How can a small helical protein grip a surface where oily side chains sit among acids, amides and backbone groups? The oily parts favor burial, while polar groups need new partners for the water they lose. This is the problem posed by the target, a YbjN domain-containing protein from Schaalia cardiffensis.

Target sequence: MGEQQPEAPEGEAASSEEEPKAPTFTDFTVRPVTIERLGLLFDSFGWKWSLDDDGDIASRWNGHNFYFRMVGAHHDVLSVVGFWKGTPREDQREEVMFRIEEWHRTHLWPTCALREVNGELESLAELNLDVEMGMTDQQLYTQCRCALGTTLEFFDELNEHLGVPESDDEGRDSSES

Starting minibinder, 77 residues: MSEELRFRAASVLNVIINALMDDKQEVPNLLDYMDKIKEKDPELYEIAINLAKAYLEEHPKEKERALKLIEEAKKER

Computed backbone of the complex, before any changes:
Amino acid sequence: MGEQQPEAPEGEAASSEEEPKAPTFTDFTVRPVTIERLGLLFDSFGWKWSLDDDGDIASRWNGHNFYFRMVGAHHDVLSVVGFWKGTPREDQREEVMFRIEEWHRTHLWPTCALREVNGELESLAELNLDVEMGMTDQQLYTQCRCALGTTLEFFDELNEHLGVPESDDEGRDSSES
Amino acid sequence: MSEELRFRAASVLNVIINALMDDKQEVPNLLDYMDKIKEKDPELYEIAINLAKAYLEEHPKEKERALKLIEEAKKER
Repeated sequence: MGEQQPEAPEGEAASSEEEPKAPTFTDFTVRPVTIERLGLLFDSFGWKWSLDDDGDIASRWNGHNFYFRMVGAHHDVLSVVGFWKGTPREDQREEVMFRIEEWHRTHLWPTCALREVNGELESLAELNLDVEMGMTDQQLYTQCRCALGTTLEFFDELNEHLGVPESDDEGRDSSES
Repeated sequence: MSEELRFRAASVLNVIINALMDDKQEVPNLLDYMDKIKEKDPELYEIAINLAKAYLEEHPKEKERALKLIEEAKKER
């Protein structure tokens, strides 16, 4: 999963979580991709999820919010978008932009971005998959794992370089002087 | 048009690379997927194949492994 880059990355996923083993697949039928089908598949993968107000699948991974949506003029594109759990400060804008540019130079996926919403910065990443011709259950599993895994690797880079707090006692106690 | 074709080609490339590099058990399904693309959209197929070839040329060890996996999967069909 972490070996998608054009150059051989050394990102030998140090983030190997003790995940349950991959599901066993016995149905190799290519089927249309729909949110309803994805929800059933996530259940079979053991992945927790919910529907948001727009009817998209929402799922939380390592504290980051991910959304799985069918988009495109004919709902034939599966969009997987993750939002970094941290909130970049304005003085971190250039660092985030540098990390994004470096990621794109060394990785094919995901597409990473920094945007401003209501005066606050947020970083996100998106992987879009053309599913017009449908996919088997196993193809969908592999692609969703890829989207999640590569995005989590990018977010780990952000955590490292922007000093995201571990979980709780963040930020405040670093202001000594 | 041109932007949509570029987007769809990148998506097909992602499927190709994932099967060849990270999930070799999917190579037979990759071949079936590519056959469908070739039948339905030959222009997309050609662009995606050319992108995949360019990627593999920059990764010669992975290219050797990928070609072996593809050949093995073709025997199984």

Every structure and effect described here comes from computation rather than measurement. Each mutant is made from the running best and compared with it, beginning with the starting binder, which has no reliable placement on the target.

What does p.Asn18Pro do in the binder's first helix?

Result: It is predicted to be deleterious. Neither design docks convincingly, so contacts cannot explain this, although proline generally disrupts helices.

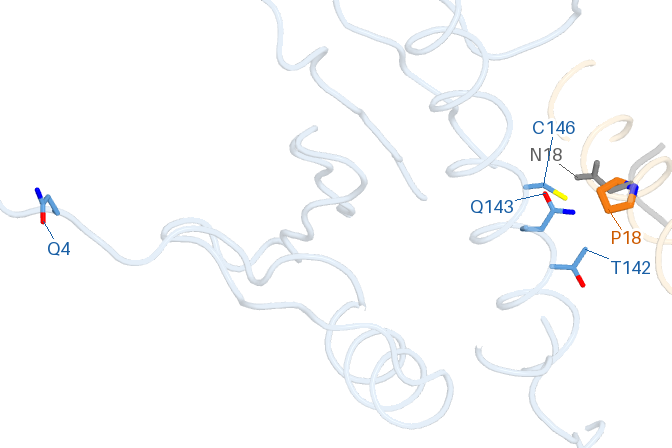
The p.Asn18Pro site, with the old side chain gray, the new one orange, and target residues including Thr142, Gln143 and Cys146 blue. In every panel, a dashed line is a polar contact in that particular model; only those that persist from model to model count as bonds in the text.

What about p.Phe7Leu + p.Tyr33Arg + p.Tyr55Met, one mutation in each helix?

Result: The combination is computed to be highly favorable and becomes the running best. A defined complex emerges, where Arg33 rests against target Met133 and hydrogen-bonds to the backbone of target Gly134. Met55 grazes target Trp109, and Leu7 has no consistent partner. Credit cannot be assigned individually.

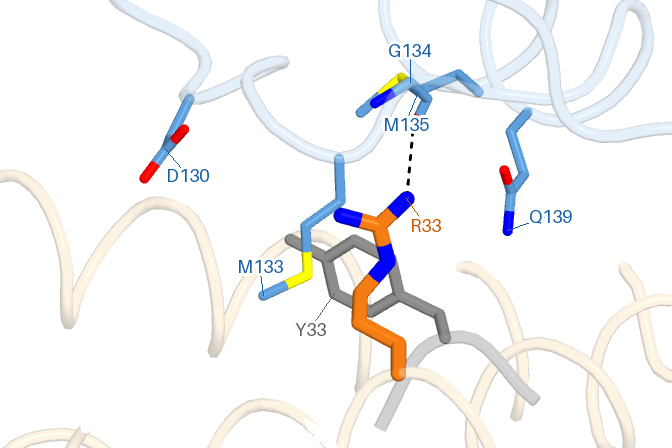
The p.Tyr33Arg site with target Asp130, Met133 and Gly134.

How does p.Asn18Asp + p.Glu26Tyr fare?

Result: It is predicted to be strongly deleterious, leaving the binder's placement uncertain. Previously, Asn18 meets target Thr142, while Glu26, in helix 2, hydrogen-bonds to target Thr136 and lies against Phe28, Gln138 and Gln139. Either replacement could be responsible.

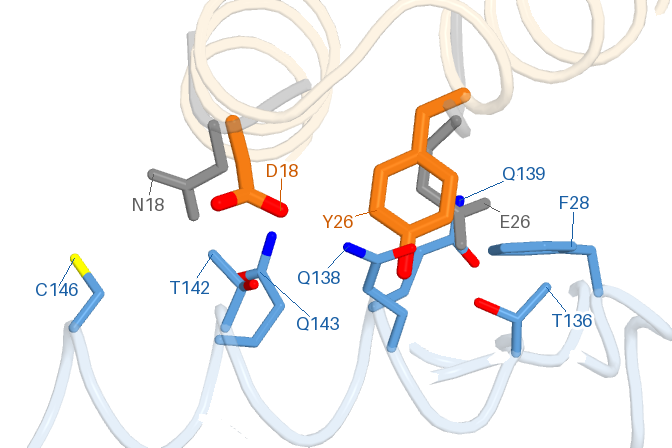
Mutant p.Asn18Asp + p.Glu26Tyr overlaid on the earlier pose, with target Thr136, Gln139 and Thr142.

What follows from p.Asp23Phe + p.Glu26Leu + p.Arg33Tyr?

Result: This mutant is computed to be highly unfavorable and has no dependable pose. In the running best, the binder's loop residue Asp23 hydrogen-bonds to target Gln138 and Thr142. Phenylalanine and leucine side chains cannot reproduce the hydrogen bonds of Asp23 and Glu26, a plausible cost, though no mutation is isolated.

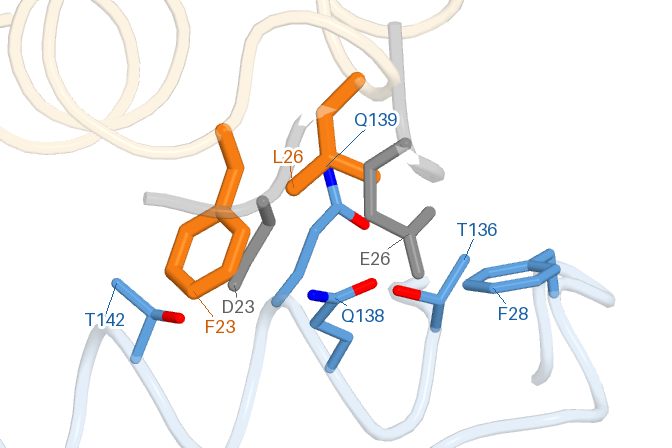
Mutations p.Asp23Phe + p.Glu26Leu with target Thr136, Gln138 and Thr142.

What is the effect of p.Leu13Val + p.Lys40Phe?

Result: A strongly deleterious effect is predicted, with docking unresolved. Leu13 ordinarily touches target Trp109, and Lys40 forms a salt bridge with target Glu132. Losing that charge pair may contribute.

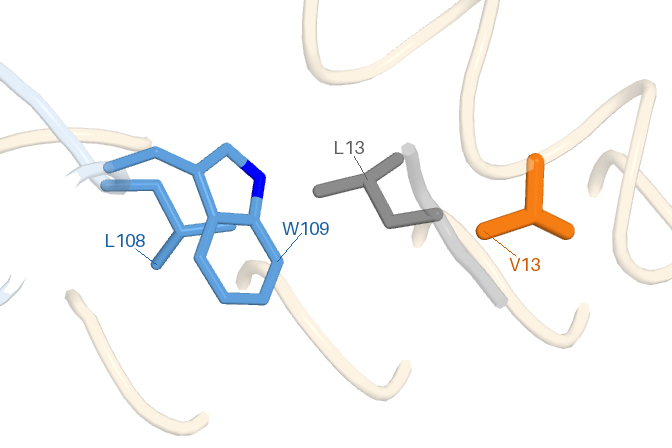
The p.Leu13Val site with target Leu108 and Trp109.

How does helix 1 respond to p.Ser11Asn + p.Asn18His?

Result: The pair is computed to be very unfavorable, and no trustworthy complex remains. Ser11 hydrogen-bonds to the backbone of target Asp130, where a larger side chain may not fit. Disturbing Asn18 beside target Thr142 could also matter.

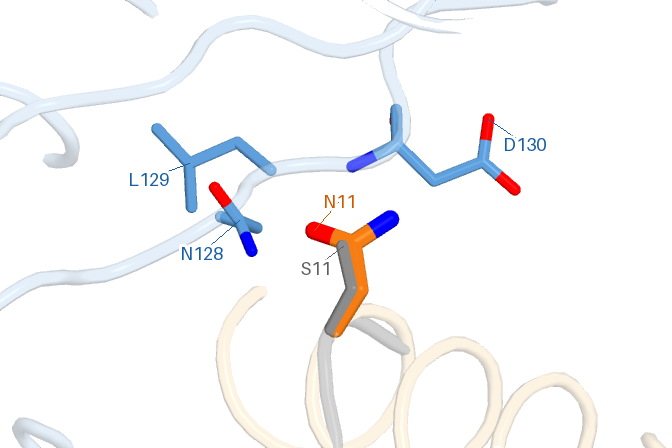
Mutation p.Ser11Asn overlaid on the earlier pose, with target Asn128, Leu129 and Asp130.

What does p.Val15Ala do alone?

Result: It is predicted to be strongly deleterious, and the binder loses its defined position. Val15, in helix 1, only brushes target Met135 and Gln143, so its contacts do not explain an effect this large.

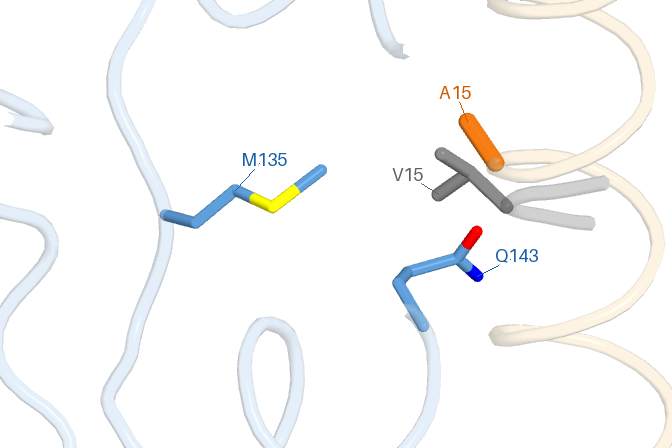
The p.Val15Ala site with target Met135 and Gln143.

What happens with p.Arg8Lys + p.Lys36Arg?

Result: The exchange is computed to be highly unfavorable, with no reliable pose. Beforehand, Arg8 forms a salt bridge with target Asp130, and Lys36 lies against target Met133. Both mutations preserve charge, suggesting that shape matters at one or both positions.

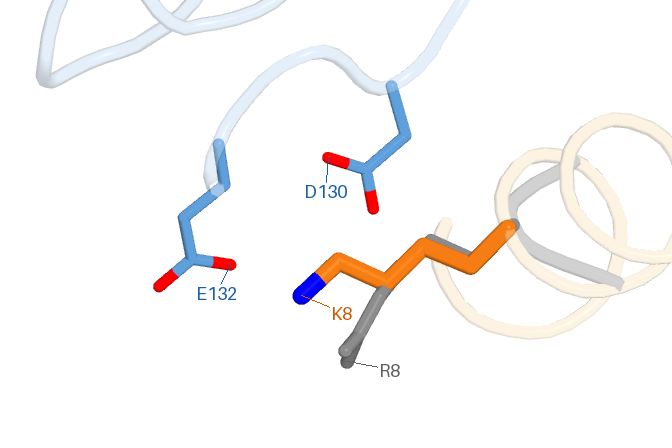
Mutation p.Arg8Lys overlaid on the earlier pose, with target Asp130 and Glu132.

How does helix 2 respond to p.Gln25Asp + p.Glu26Asp + p.Arg33Leu?

Result: These mutations are predicted to be strongly deleterious, and docking becomes uncertain. Originally, Gln25 touches target Phe28. The shorter Asp26 may miss target Thr136, and leucine's side chain cannot hydrogen-bond to target Gly134, but these costs cannot be separated.

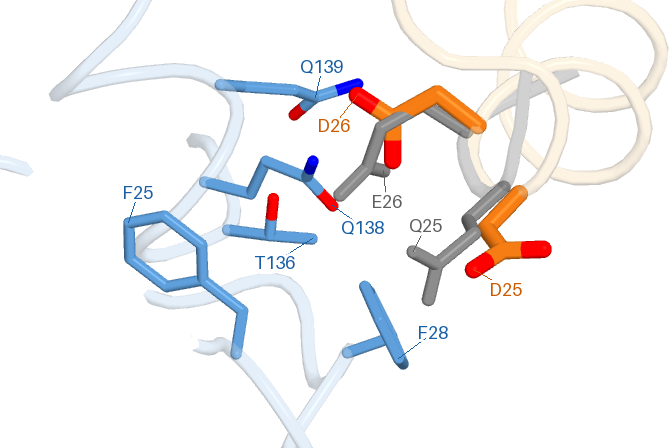
Mutations p.Gln25Asp + p.Glu26Asp overlaid on the earlier pose, with target Phe28, Thr136 and Gln138.

What does p.Leu13Ile change?

Result: It is predicted to be neutral and is not kept. Both isomers lean on target Trp109, apparently offering comparable nonpolar surface.

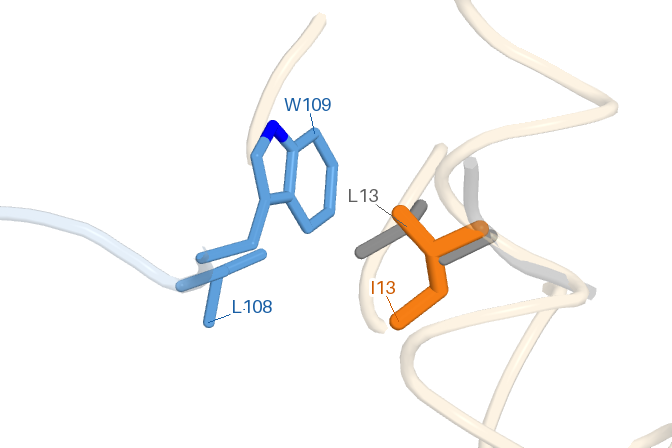
The p.Leu13Ile site with target Leu108 and Trp109.

What about p.Asn29Pro + p.Lys40His?

Result: The computed effect is highly unfavorable, leaving no convincing complex. Asn29 only skims target Phe28, Val30, Thr136 and Gln139, but proline may distort helix 2. Histidine, mostly uncharged, may also forfeit the salt bridge to target Glu132.

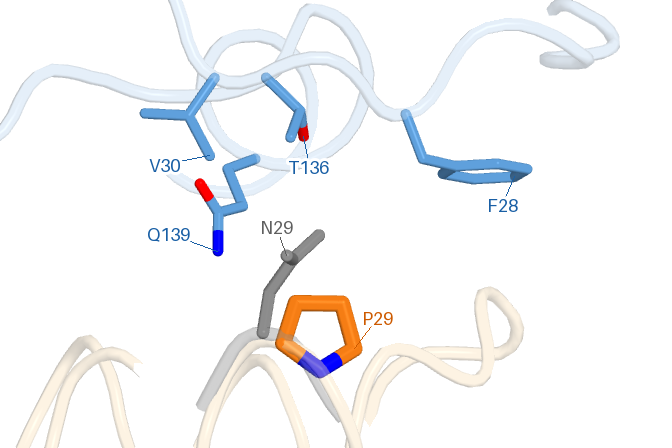
Mutation p.Asn29Pro overlaid on the earlier pose, with target Phe28, Val30, Thr136 and Gln139.

How does p.Ser11Ala + p.Arg33Tyr fare?

Result: It is predicted to be beneficial, and both mutations carry forward. The binder shifts. Where Ser11 meets only target Asp130, Ala11 nestles against target Val77, Asn128, Leu129 and Asp130, sharing a backbone-to-backbone hydrogen bond with Asp130. Tyr33 stays against target Met133 and hydrogen-bonds to Asp130 instead of Gly134.

Binder Glu4 gains target Gly72 and Ala73, while binder Leu13 and Asn14 leave target Trp109 and binder Asn18 leaves target Thr142. Alanine may allow closer seating, though neither mutation is tested alone.

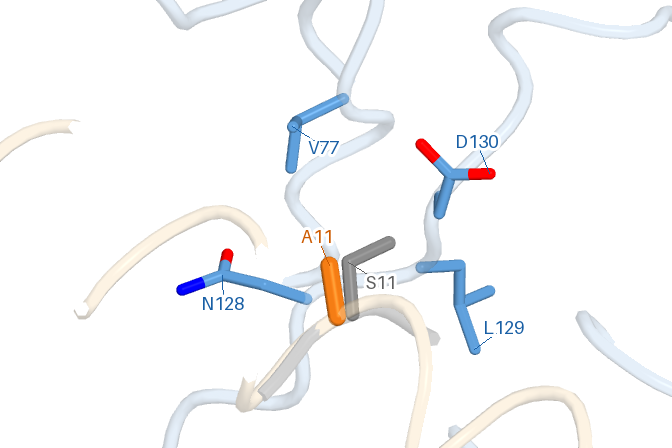
Mutation p.Ser11Ala, with the old binder overlaid on the new pose, beside target Val77, Asn128, Leu129 and Asp130.

What follows from p.Glu4Arg + p.Lys36Leu + p.Ile37Ser?

Result: This mutant is computed to be very unfavorable and cannot be placed reliably. Glu4 hydrogen-bonds to the backbone of target Ala73 but sits near the like-charged target Asp76. Any charge relief from arginine seems outweighed, perhaps because Lys36 and Ile37 normally both cover target Met133.

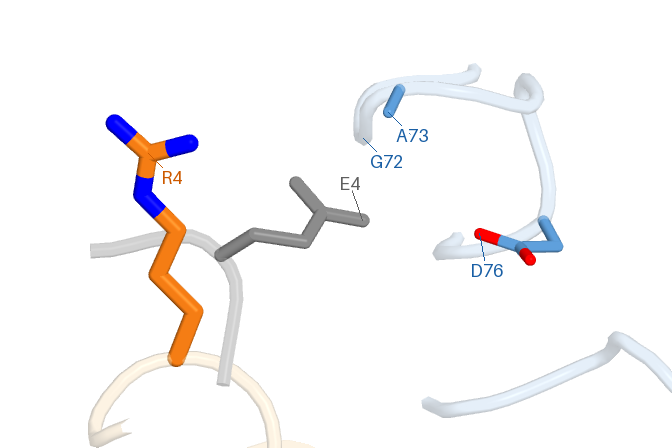
Mutation p.Glu4Arg overlaid on the earlier pose, with target Gly72, Ala73 and Asp76.

What is the effect of p.Asn29Gly?

Result: The prediction is neutral, so Asn29 stays. Its contact with target Gln139 dwindles with glycine, and binder Arg8 loses packing with target Asp76 and its salt bridge to Asp130. Binder Asn18 also loses packing with target Trp109. These losses do not explain the unchanged outcome.

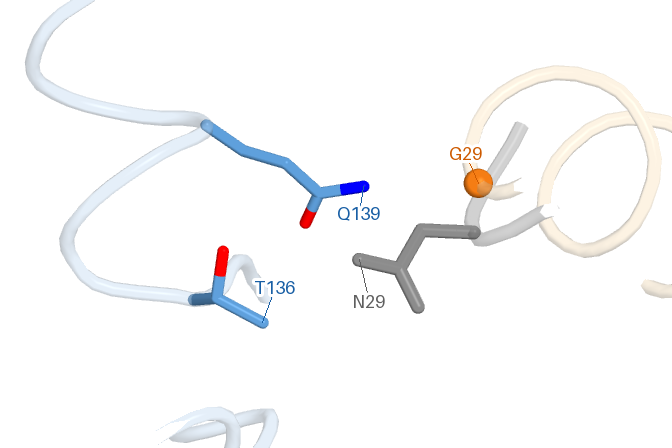
The p.Asn29Gly site with target Thr136 and Gln139.

What happens with p.Asn18Met?

Result: It is computed to be favorable and joins the running best. Asn18 hydrogen-bonds to target Trp109 and Gln143 and touches Cys146. Methionine gives up those bonds but contacts all three and reaches target Leu127 and Leu129, suggesting that a flexible nonpolar chain fills this patch better. Binder Asn14 gains a hydrogen bond to target Trp109, although binder Val15 loses target Gln143 and binder Asp22 loses its salt bridge to target Arg145.

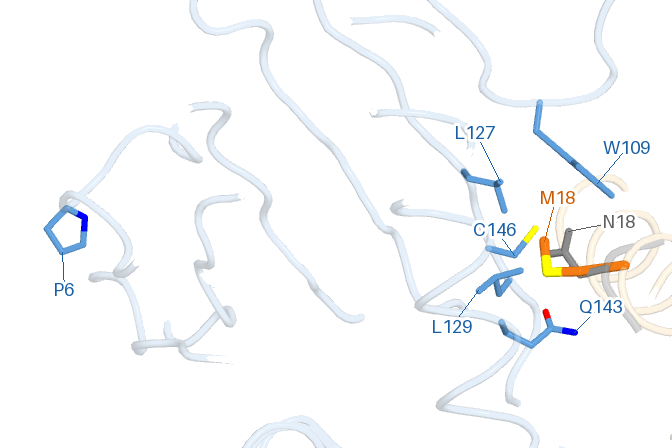
The p.Asn18Met site with target Trp109, Leu127, Leu129, Gln143 and Cys146.

How does p.Val15Phe + p.Tyr33Asn fare?

Result: It is predicted to be strongly deleterious. Val15 contacts target Leu129, Asp130 and Met135, whereas phenylalanine retains only Met135. Asn33 keeps target Met133 but hydrogen-bonds to the Gly134 backbone instead of Asp130. Both positions thus release target Asp130, which may explain the decline.

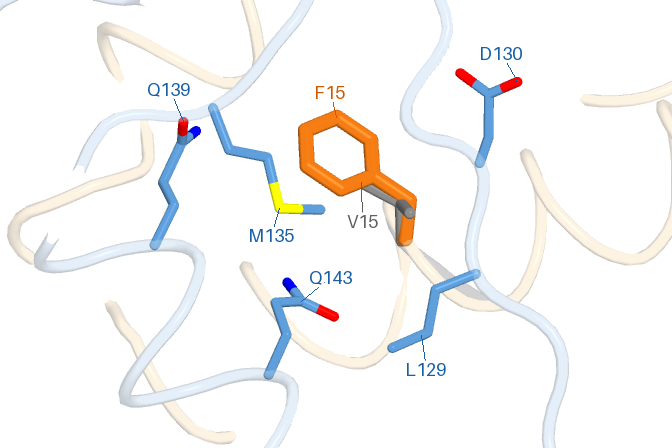
The p.Val15Phe site with target Leu129, Asp130 and Met135.

What does p.Arg8Tyr do in helix 1?

Result: It is computed to be highly unfavorable, and the pose becomes uncertain. Arg8 forms salt bridges with target Asp76, Asp130 and Glu132. Uncharged tyrosine probably leaves this acidic cluster poorly compensated.

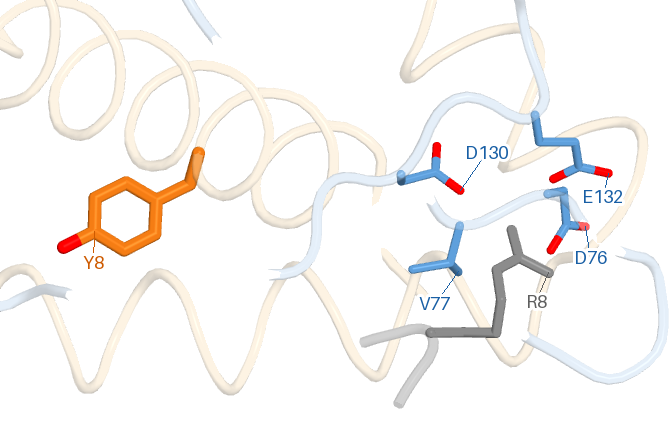
Mutation p.Arg8Tyr overlaid on the earlier pose, with target Asp76, Asp130 and Glu132.

What does p.Met55Tyr do in helix 3?

Result: Restoring the starting residue is predicted to be beneficial, and it is kept. Both side chains contact target Leu108, but binder Ile17 now joins in, and binder Asp23 gains hydrogen bonds to target Gln138 and Thr142. The ring may help indirectly by adjusting how the helices sit.

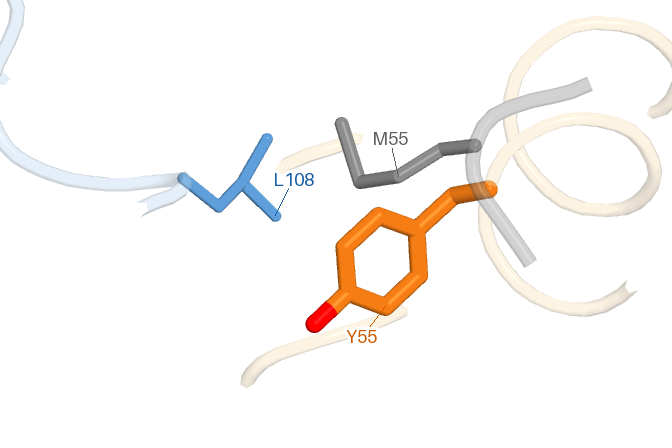
The p.Met55Tyr site with target Leu108.

The overall best design carries p.Phe7Leu + p.Ser11Ala + p.Asn18Met, with Tyr33 and Tyr55 back as they began. It is computed to be far more favorable than the start, with a confidently modelled interface.

Final sequence: MSEELRLRAAAVLNVIIMALMDDKQEVPNLLDYMDKIKEKDPELYEIAINLAKAYLEEHPKEKERALKLIEEAKKER

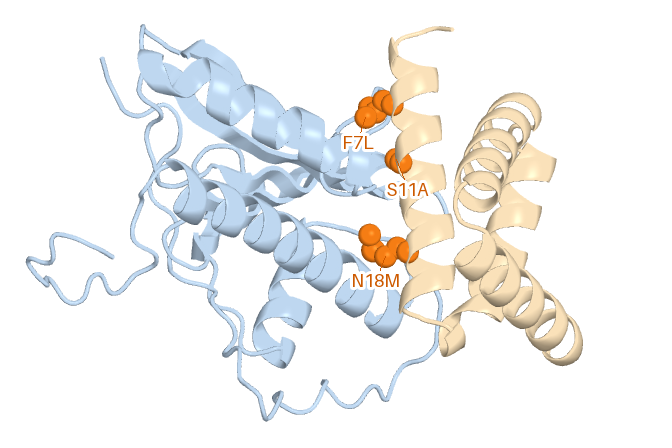
The final complex, with the target pale blue, the binder pale orange, and side chains that differ from the start as orange spheres.

What does this target want from a binder?

The predictions favor a first helix with arginine at position 8, facing target Asp76, Asp130 and Glu132, and a small residue at 11, close to the target strand around Leu129. They also favor valine at 15 and methionine at 18, the latter filling the patch around target Trp109, Leu127 and Leu129.

Elsewhere, the favored design surrounds target Met133 with binder Tyr33, Lys36 and Ile37, pairs binder Lys40 with target Glu132, and sets binder Tyr55 on target Leu108. Binder Asp23, Gln25 and Glu26 supply hydrogen bonds to the polar patch of target Thr136, Gln138 and Thr142. Evidence for these loop and second-helix positions comes from combined mutations and is less specific.

The predictions argue against proline at 18, alanine at 15 and tyrosine at 8. More tentatively, they discourage bulk at 11 or 15, proline in helix 2, and removing the charged side chains at 23, 26 and 40.